Student: One tyrosine stands out at this site. It sits on a strand of the target, and several parts of the binder crowd against it. The target is a bacterial DUF1376 domain-containing protein, possibly just one domain of it, and the binder is a nanobody. Here are the two chains.

Target sequence: MAKTPHIDIWMPLLIGDFRRDTYDMSPECGWMYLQLLIALWQNDGQISSAEDDLANICRATRAQWDRNKMKLSRLFYVGQGFWMHNGVREQLERAKRVSEARRVAGKISSEKRWGKKPDLRVIK

Starting nanobody: QVQLQESGGGLVQAGGSLRLSCAASGSTISIYNMGWYRQAPGKQRELVAVILGGGTFYADSVKGRFTISRDNAKNTVYLQMDSLRPEDTAVYYCNAVPYSSPSQQYWGQGTQVTVSS

Predicted complex (target, then binder):
Amino acid sequence: MAKTPHIDIWMPLLIGDFRRDTYDMSPECGWMYLQLLIALWQNDGQISSAEDDLANICRATRAQWDRNKMKLSRLFYVGQGFWMHNGVREQLERAKRVSEARRVAGKISSEKRWGKKPDLRVIK
Amino acid sequence: QVQLQESGGGLVQAGGSLRLSCAASGSTISIYNMGWYRQAPGKQRELVAVILGGGTFYADSVKGRFTISRDNAKNTVYLQMDSLRPEDTAVYYCNAVPYSSPSQQYWGQGTQVTVSS
């Protein structure tokens, strides 16, 4: 369960997808949806499928969960006993690829610096 | 309670195609997240494809080869399987998760798919 350095600081949110998926939600339901996305982002794409745990993740009473769960549950699937979300899964995979690309680029840049740099003379 | 009946499994040559059907009764599929899972001998049951209110999702191993679809009028979910490989050999199960009780899962009895080389 590897984390990238940025996973605890910020989460990508695709504005179009978020607005489409929350179009028919109350502000309460939309807030609960955001809490679920954040929990998935922070837990490598998997959270408990137990309703009490989901309510707690949403910072909601069980009554608040019960009245909103029909709209929320249609946006998640169950994999290996956990709730999962395709959008978050795709963004986690993208974040891992970007983190690896930055690590490789940092190594290349370090090697170039070590081998002398004649540039920054300006140019045309 | 929804009841699920799979059909369309069988023996097929590698590179071939099959279409699985999951006929639902007792409830309308429009209030469920519907999916296909598979289990090969000695392995854990794994997700193949799911159709949600917000779109479809596929396991990486089948992406581009399998297509899930639903027909609400026939109360049926399909899995079109193309470019089949021997590693696709498994019992395929239809799955339904009601929006109203998301901790509940309903399963069909499964249909065997066997892909020979």

Which residue is it, and what touches it?

Tutor: It is the target's Y77. In the starting model, V50, L52 and F57 from the binder's CDR2 loop pack against it, as does L47 from the framework. Around it lie target R74 and F76 on one side and N86 and R89 on a helix. CDR3 reaches elsewhere, towards target E51, M70, S73 and W83. Residues are counted straight along each chain, not by an antibody scheme. Every structure and every outcome we discuss is a computer prediction; nothing was measured in a lab.

Student: Trial 1 makes three CDR2 mutations in the starting design: V50->W, G54->W and F57->H. V50 packs on target Y77, G54 only grazes R74 and L75, and F57 covers Y77, N86 and R89. How does the trio do?

Tutor: Predicted affinity decreases sharply, and the starting design remains the running best. The model no longer settles on a reliable binding arrangement, so there are no new contacts to read. One plausible reason is that so much added bulk, along with a more polar ring at 57, disturbs a closely packed loop. The trial can't say which mutation does the harm.

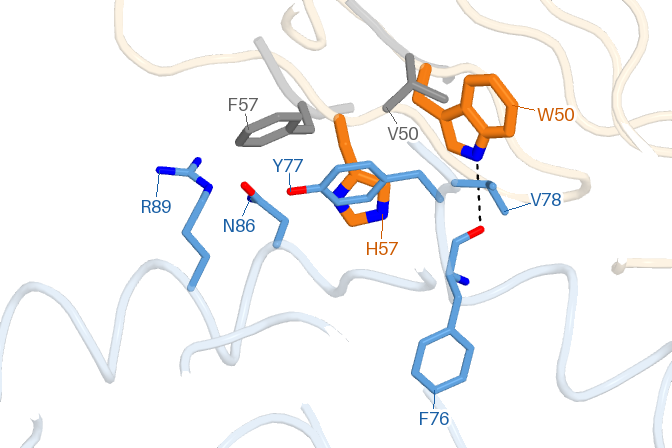
Close-up of V50->W and F57->H near target residues F76, Y77, V78, N86 and R89, with the old side chains gray, the new ones orange and the target's residues blue. Each close-up shows one of several predicted models, with close polar atoms joined by dashes; a bond that most other predictions lack is treated as absent in the text.

Student: Trial 2 goes back to the starting design and makes N33->Q in CDR1 and L52->N in CDR2. N33's side chain hydrogen-bonds to the backbone of target S73 and F76 and packs on R74; L52 packs on F76 and Y77. What happens?

Tutor: The pair comes out ahead in the prediction and becomes the running best. Q33 now packs on target Y77 and V78, and its side chain hydrogen-bonds to V78's backbone. N52 still packs on Y77, while its side chain bonds to the backbone of R74 and F76. Some contacts disappear, including L47's packing on Y77. The likely gain is that polar amide side chains can satisfy exposed backbone groups, though the two mutations aren't separated.

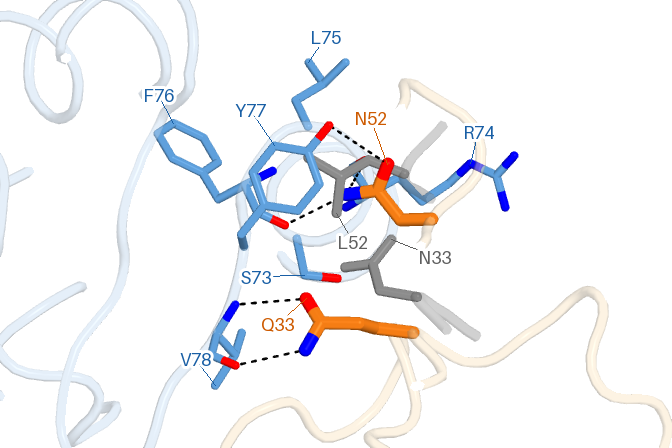
Close-up of N33->Q and L52->N beside target residues S73, R74, L75, F76, Y77 and V78.

Student: Trial 3 starts from that design, with Q33->N and F57->D. F57 now packs on target Y77, M84 and R89. Could an acid there pair with R89?

Tutor: It might look that way on charge alone, but predicted affinity falls a long way, and the running best stays put. No dependable interface is modelled. Aspartate gives up a broad aromatic surface, and asparagine is shorter than glutamine; either could matter, and this trial doesn't tell us which.

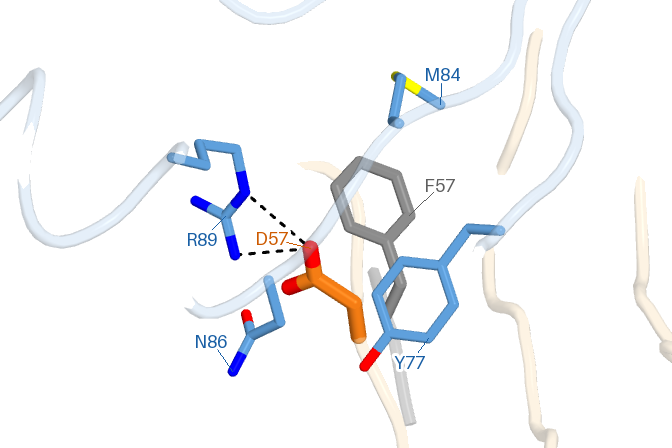
Close-up of F57->D near target residues Y77, M84, N86 and R89.

Student: Trial 4 tries N52->D in CDR2 with S101->R in CDR3. N52 holds the backbone of target R74 and F76 and packs on Y77, while S101 sits loosely near E51 and K69. Is N52->D a gentle swap?

Tutor: In size, yes, but the pair lands far behind in the prediction, so the running best is unchanged. The binding pose becomes unreliable. Aspartate brings a negative charge where a neutral amide had been bonding to backbone, which may suit the spot poorly. S101->R changed too, so the blame stays shared.

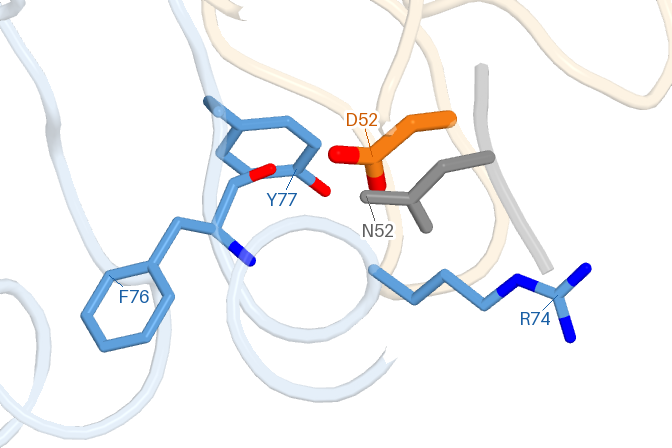
Close-up of N52->D beside target residues R74, F76 and Y77.

Student: Trial 5 makes F57->D alone in the running best. The phenylalanine still packs on target Y77, M84 and R89. Does this settle the earlier question?

Tutor: For this position it does: predicted affinity drops heavily with the single mutation, and the running best holds. Again the model finds no trustworthy pose. A small charged side chain can't replace the aromatic packing, and the nearby positive charge of target R89 evidently doesn't make up for that in the prediction.

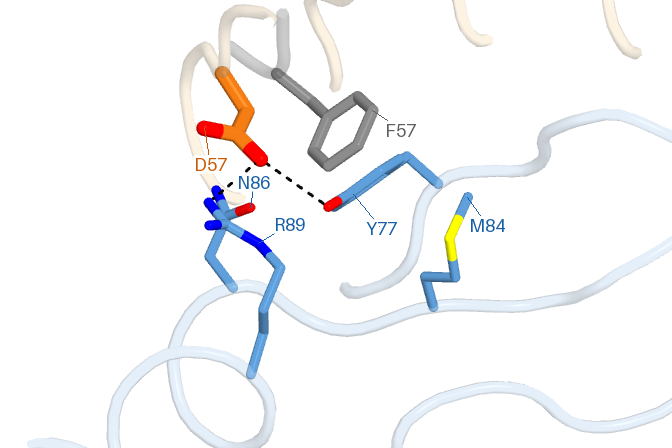
Close-up of the single mutation F57->D near target residues Y77, M84, N86 and R89.

Student: Trial 6 is also a single mutation, G54->R in CDR2. The glycine has only a slight contact with target Y77. R20 and D21 lie nearby on a target helix. Which of them matters more?

Tutor: D21, it seems. The mutation comes out ahead, and G54->R joins the running best. R54 forms a salt bridge with target D21 and packs on L75, although it also sits close to the like-charged R20. The simplest inference is that the opposite charge and the added contact outweigh that repulsion. L47 gains packing on target Q80, while Y99 loses M70.

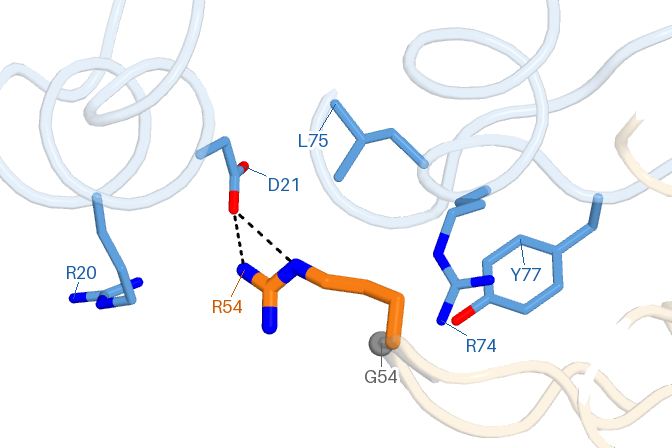
Close-up of G54->R near target residues R20, D21, R74, L75 and Y77.

Student: Trial 7 moves to CDR3 with P102->V. P102 packs on target E51, S73 and W83. Valine is greasy as well, so does it serve equally?

Tutor: Not in the prediction: affinity decreases, and the running best keeps P102. V102 still packs on target W83 and picks up V78, but contact with E51 and S73 goes. Its neighbor S103 also loses its hydrogen bond to E51, and Y37 loses one to the backbone of Q80. Proline is more rigid than valine, so it may hold the loop in a better shape.

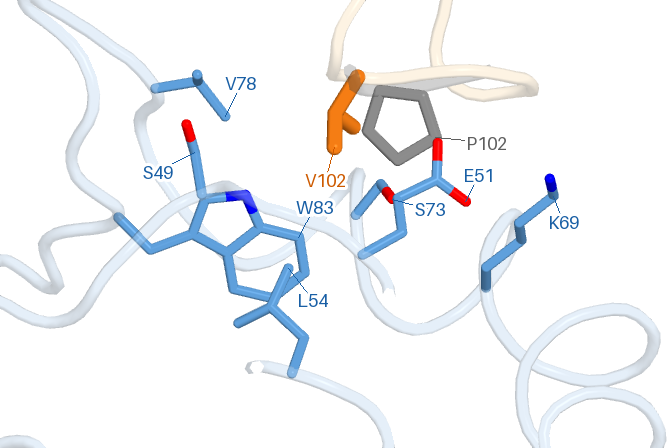
Close-up of P102->V among target residues S49, E51, L54, K69, S73, V78 and W83.

Student: Trial 8 combines V50->F in CDR2 with S100->T and S103->R in CDR3. V50 packs on target Y77, S100 lies lightly against K69 and M70, and S103 hydrogen-bonds to E51. Shouldn't an arginine like E51?

Tutor: Charge would suggest so, yet the trio falls far behind in the prediction, and the running best carries on. The model offers no firm placement for the binder. Larger side chains at all three positions may simply crowd the interface, but nothing here isolates one of them.

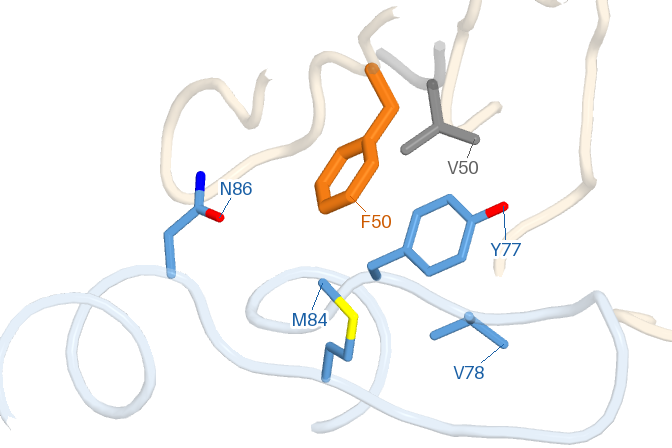
Close-up of V50->F near target residues Y77, V78, M84 and N86.

Student: Trial 9 changes one CDR3 residue, Y99->F. Y99 packs on target R74, and its backbone hydrogen-bonds to S73. Only the hydroxyl goes. Does it count?

Tutor: Hardly at all: predicted affinity stays about level, and the running best keeps Y99. F99 retains the backbone bond to target S73 and packs on both S73 and R74. The aromatic ring seems to do the work here, with the hydroxyl adding little.

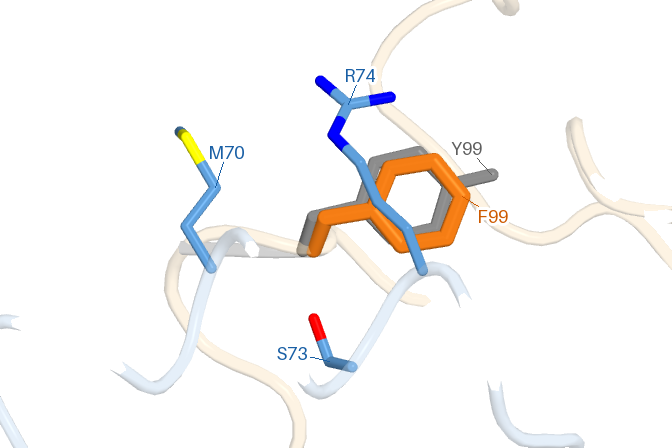
Close-up of Y99->F beside target residues M70, S73 and R74.

Student: Trial 10 joins G55->A and F57->L in CDR2 with Y99->P in CDR3. G55 has slight contact with target Y77; F57 and Y99 are as before. Is leucine greasy enough at 57?

Tutor: This trial can't show that cleanly, but the combination has a much lower predicted affinity, and the running best stands. Its pose is not dependable. Both F57->L and Y99->P remove an aromatic ring from the interface, which could well hurt, and G55->A may contribute too.

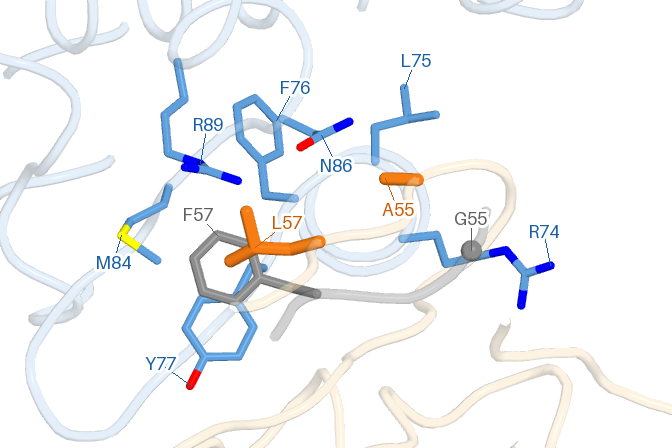
Close-up of G55->A and F57->L near target residues R74, L75, F76, Y77, M84, N86 and R89.

Student: Trial 11 stays in CDR2: V50->L, N52->D and G55->I. V50 and N52 both pack on target Y77, and N52 also bonds to the backbone of R74 and F76. What does the prediction say?

Tutor: It puts this version far behind, leaving the running best as it was. No convincing interface survives. N52->D has now appeared in two losing combinations, which fits a preference for a neutral amide but doesn't prove it. The branched isoleucine replacing a glycine could also strain the loop.

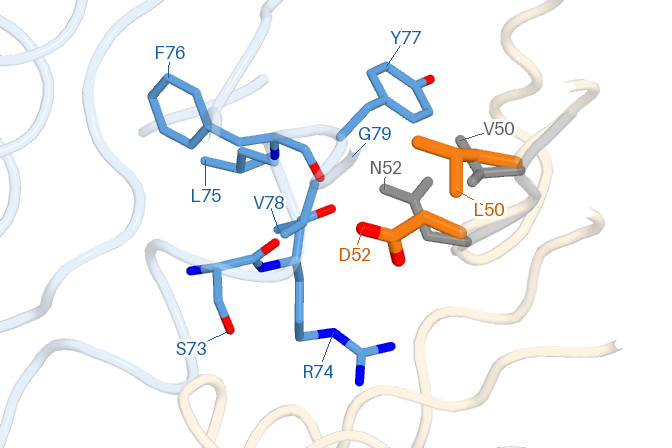
Close-up of V50->L and N52->D laid onto the earlier design's pose, with target residues S73, R74, L75, F76, Y77, V78 and G79.

Student: Trial 12 pairs F57->Y with S100->V. Tyrosine keeps the ring and adds a hydroxyl, near target Y77, M84 and R89. S100 has only light contact with K69 and M70. Does this help?

Tutor: Predicted affinity decreases, so neither mutation is carried forward. That is puzzling, because Y57 keeps all of F57's packing and gains a hydrogen bond to target R89, while V100 packs on M70. The one listed loss is P102's packing on E51. The contacts don't really explain the result, and the pair leaves the cause open.

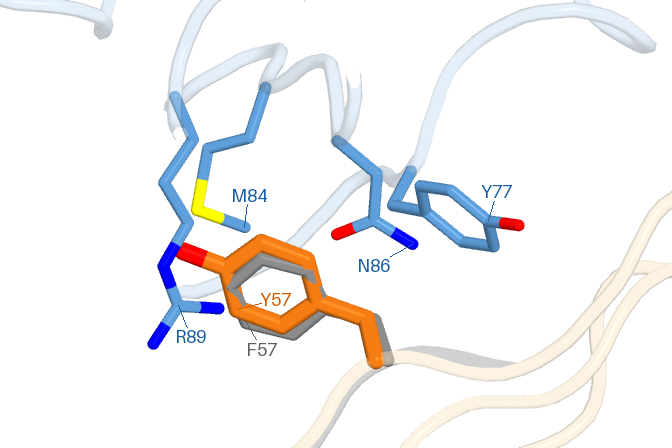
Close-up of F57->Y near target residues Y77, M84, N86 and R89.

Student: Trial 13 takes R54->Y, S100->I and S103->G. R54 has its salt bridge to target D21, and S103 its hydrogen bond to E51. What becomes of them?

Tutor: Both vanish, and the design comes out far behind; the running best keeps all three original residues. Y54 still packs on target L75, and I100 gains packing on M70 plus a backbone hydrogen bond to K69. Those extras don't compensate in the prediction. Losing the charge pairing with D21 is a reasonable suspect, but not an isolated one.

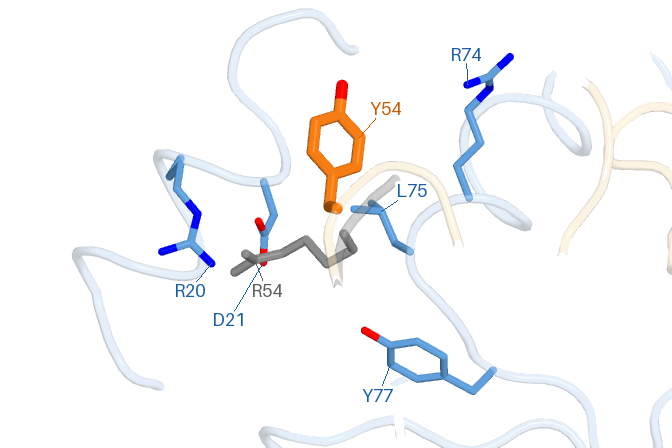
Close-up of R54->Y near target residues R20, D21, R74, L75 and Y77.

Student: Trial 14 combines T56->G, F57->Y and Y99->F. T56's backbone hydrogen-bonds to target N86. F57->Y has been seen in a weaker pair, and Y99->F changed little. What now?

Tutor: Predicted affinity increases by a large margin, and all three mutations enter the running best. G56 keeps the backbone bond to target N86. Y57 packs on Y77, M84, N86 and R89, and F99 packs on S73 and R74. N52 also gains a hydrogen bond to Y77, while Y37 loses its bond to Q80's backbone. These modest shifts don't account for so big a gain. Since Y99->F alone was neutral, T56->G, F57->Y or the combination may matter.

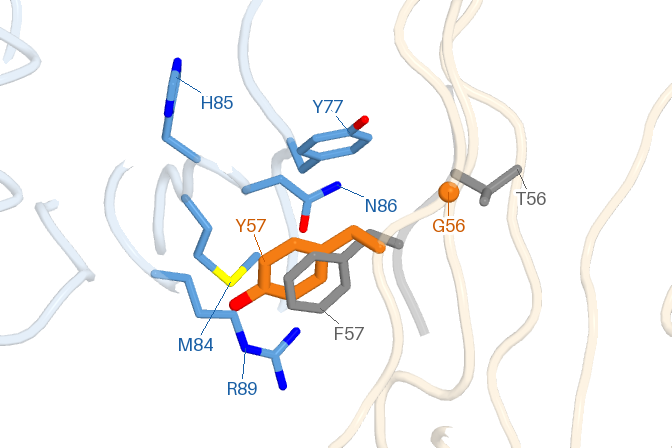
Close-up of T56->G and F57->Y near target residues Y77, M84, H85, N86 and R89.

Student: Trial 15 tests N52->K, R54->S and A59->I, all in CDR2. A59 has only faint contact with target R89. Can a lysine stand in for N52?

Tutor: Partly, by its contacts, but the trio ranks far behind in the prediction and the running best survives. K52's side chain still bonds to target backbone, at S73 and F76, and packs on R74 and Y77. S54, however, has no lasting contact, so the salt bridge to D21 is gone. That loss probably hurts, though the other mutations could share the cost.

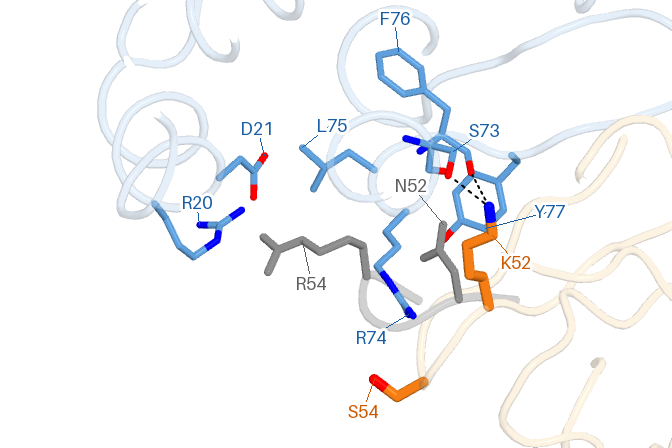
Close-up of N52->K and R54->S near target residues R20, D21, S73, R74, L75, F76 and Y77.

Student: Trial 16 returns to CDR3 with S100->M and S103->R. S100 lies lightly by target K69 and M70, and S103 hydrogen-bonds to E51. Does the pair improve on that?

Tutor: No, predicted affinity drops steeply, and the running best is not displaced. The modelled pose is again unreliable. Two small polar residues become two long ones, so crowding is a fair guess, but the pair can't be split.

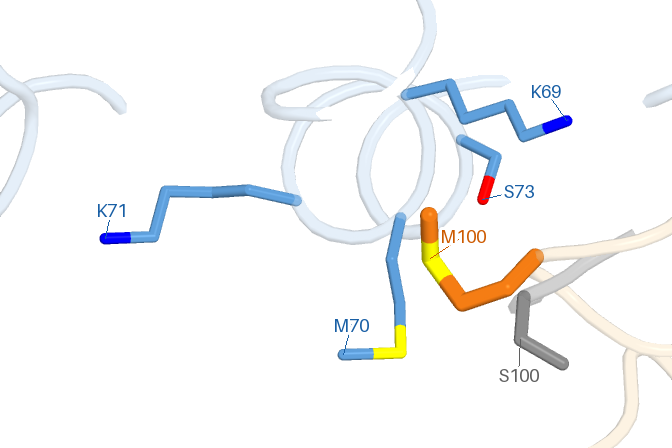
Close-up of S100->M laid onto the earlier design's pose, with target residues K69, M70, K71 and S73.

Student: So which design is the overall best?

Tutor: The one from trial 14. It carries N33->Q, L52->N, G54->R, T56->G, F57->Y and Y99->F, and its predicted affinity is far above the start's. Whether it truly binds is unknown.

Final design: QVQLQESGGGLVQAGGSLRLSCAASGSTISIYQMGWYRQAPGKQRELVAVINGRGGYYADSVKGRFTISRDNAKNTVYLQMDSLRPEDTAVYYCNAVPFSSPSQQYWGQGTQVTVSS

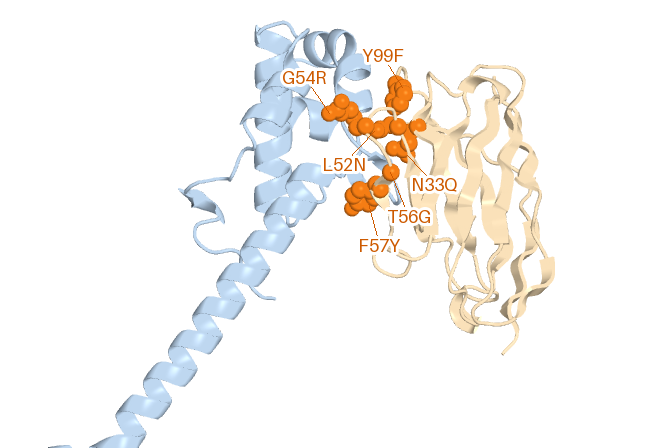
The whole final complex, with the target pale blue, the binder pale orange and the side chains that differ from the start shown as orange spheres.

Student: What, then, does this target want from a binder?

Tutor: The predictions favor a CDR2 built around target Y77. Position 57 wants an aromatic ring over Y77, M84 and R89: aspartate fails there even alone, and leucine failed in company. Phenylalanine and tyrosine both work, but their ranking depends on what accompanies them. Position 50 is best left as valine, since tryptophan, phenylalanine and leucine all appeared in losing sets.

At 33 and 52, neutral amides that reach target backbone look favorable, although their gain came as a pair. At 54, arginine helps on its own, pairing with target D21; both sets that removed it lost badly. Glycine at 56 sits in the best design, but its own share is untested.

In CDR3, position 99 accepts either tyrosine or phenylalanine against R74, and proline at 102 beats valine. Small serines at 100 and 103 are the safer choice, the latter bonding to E51, because every set that replaced them fell behind. Above all, the predictions advise against trusting charge alone: an acid near R89 loses when it costs the aromatic packing.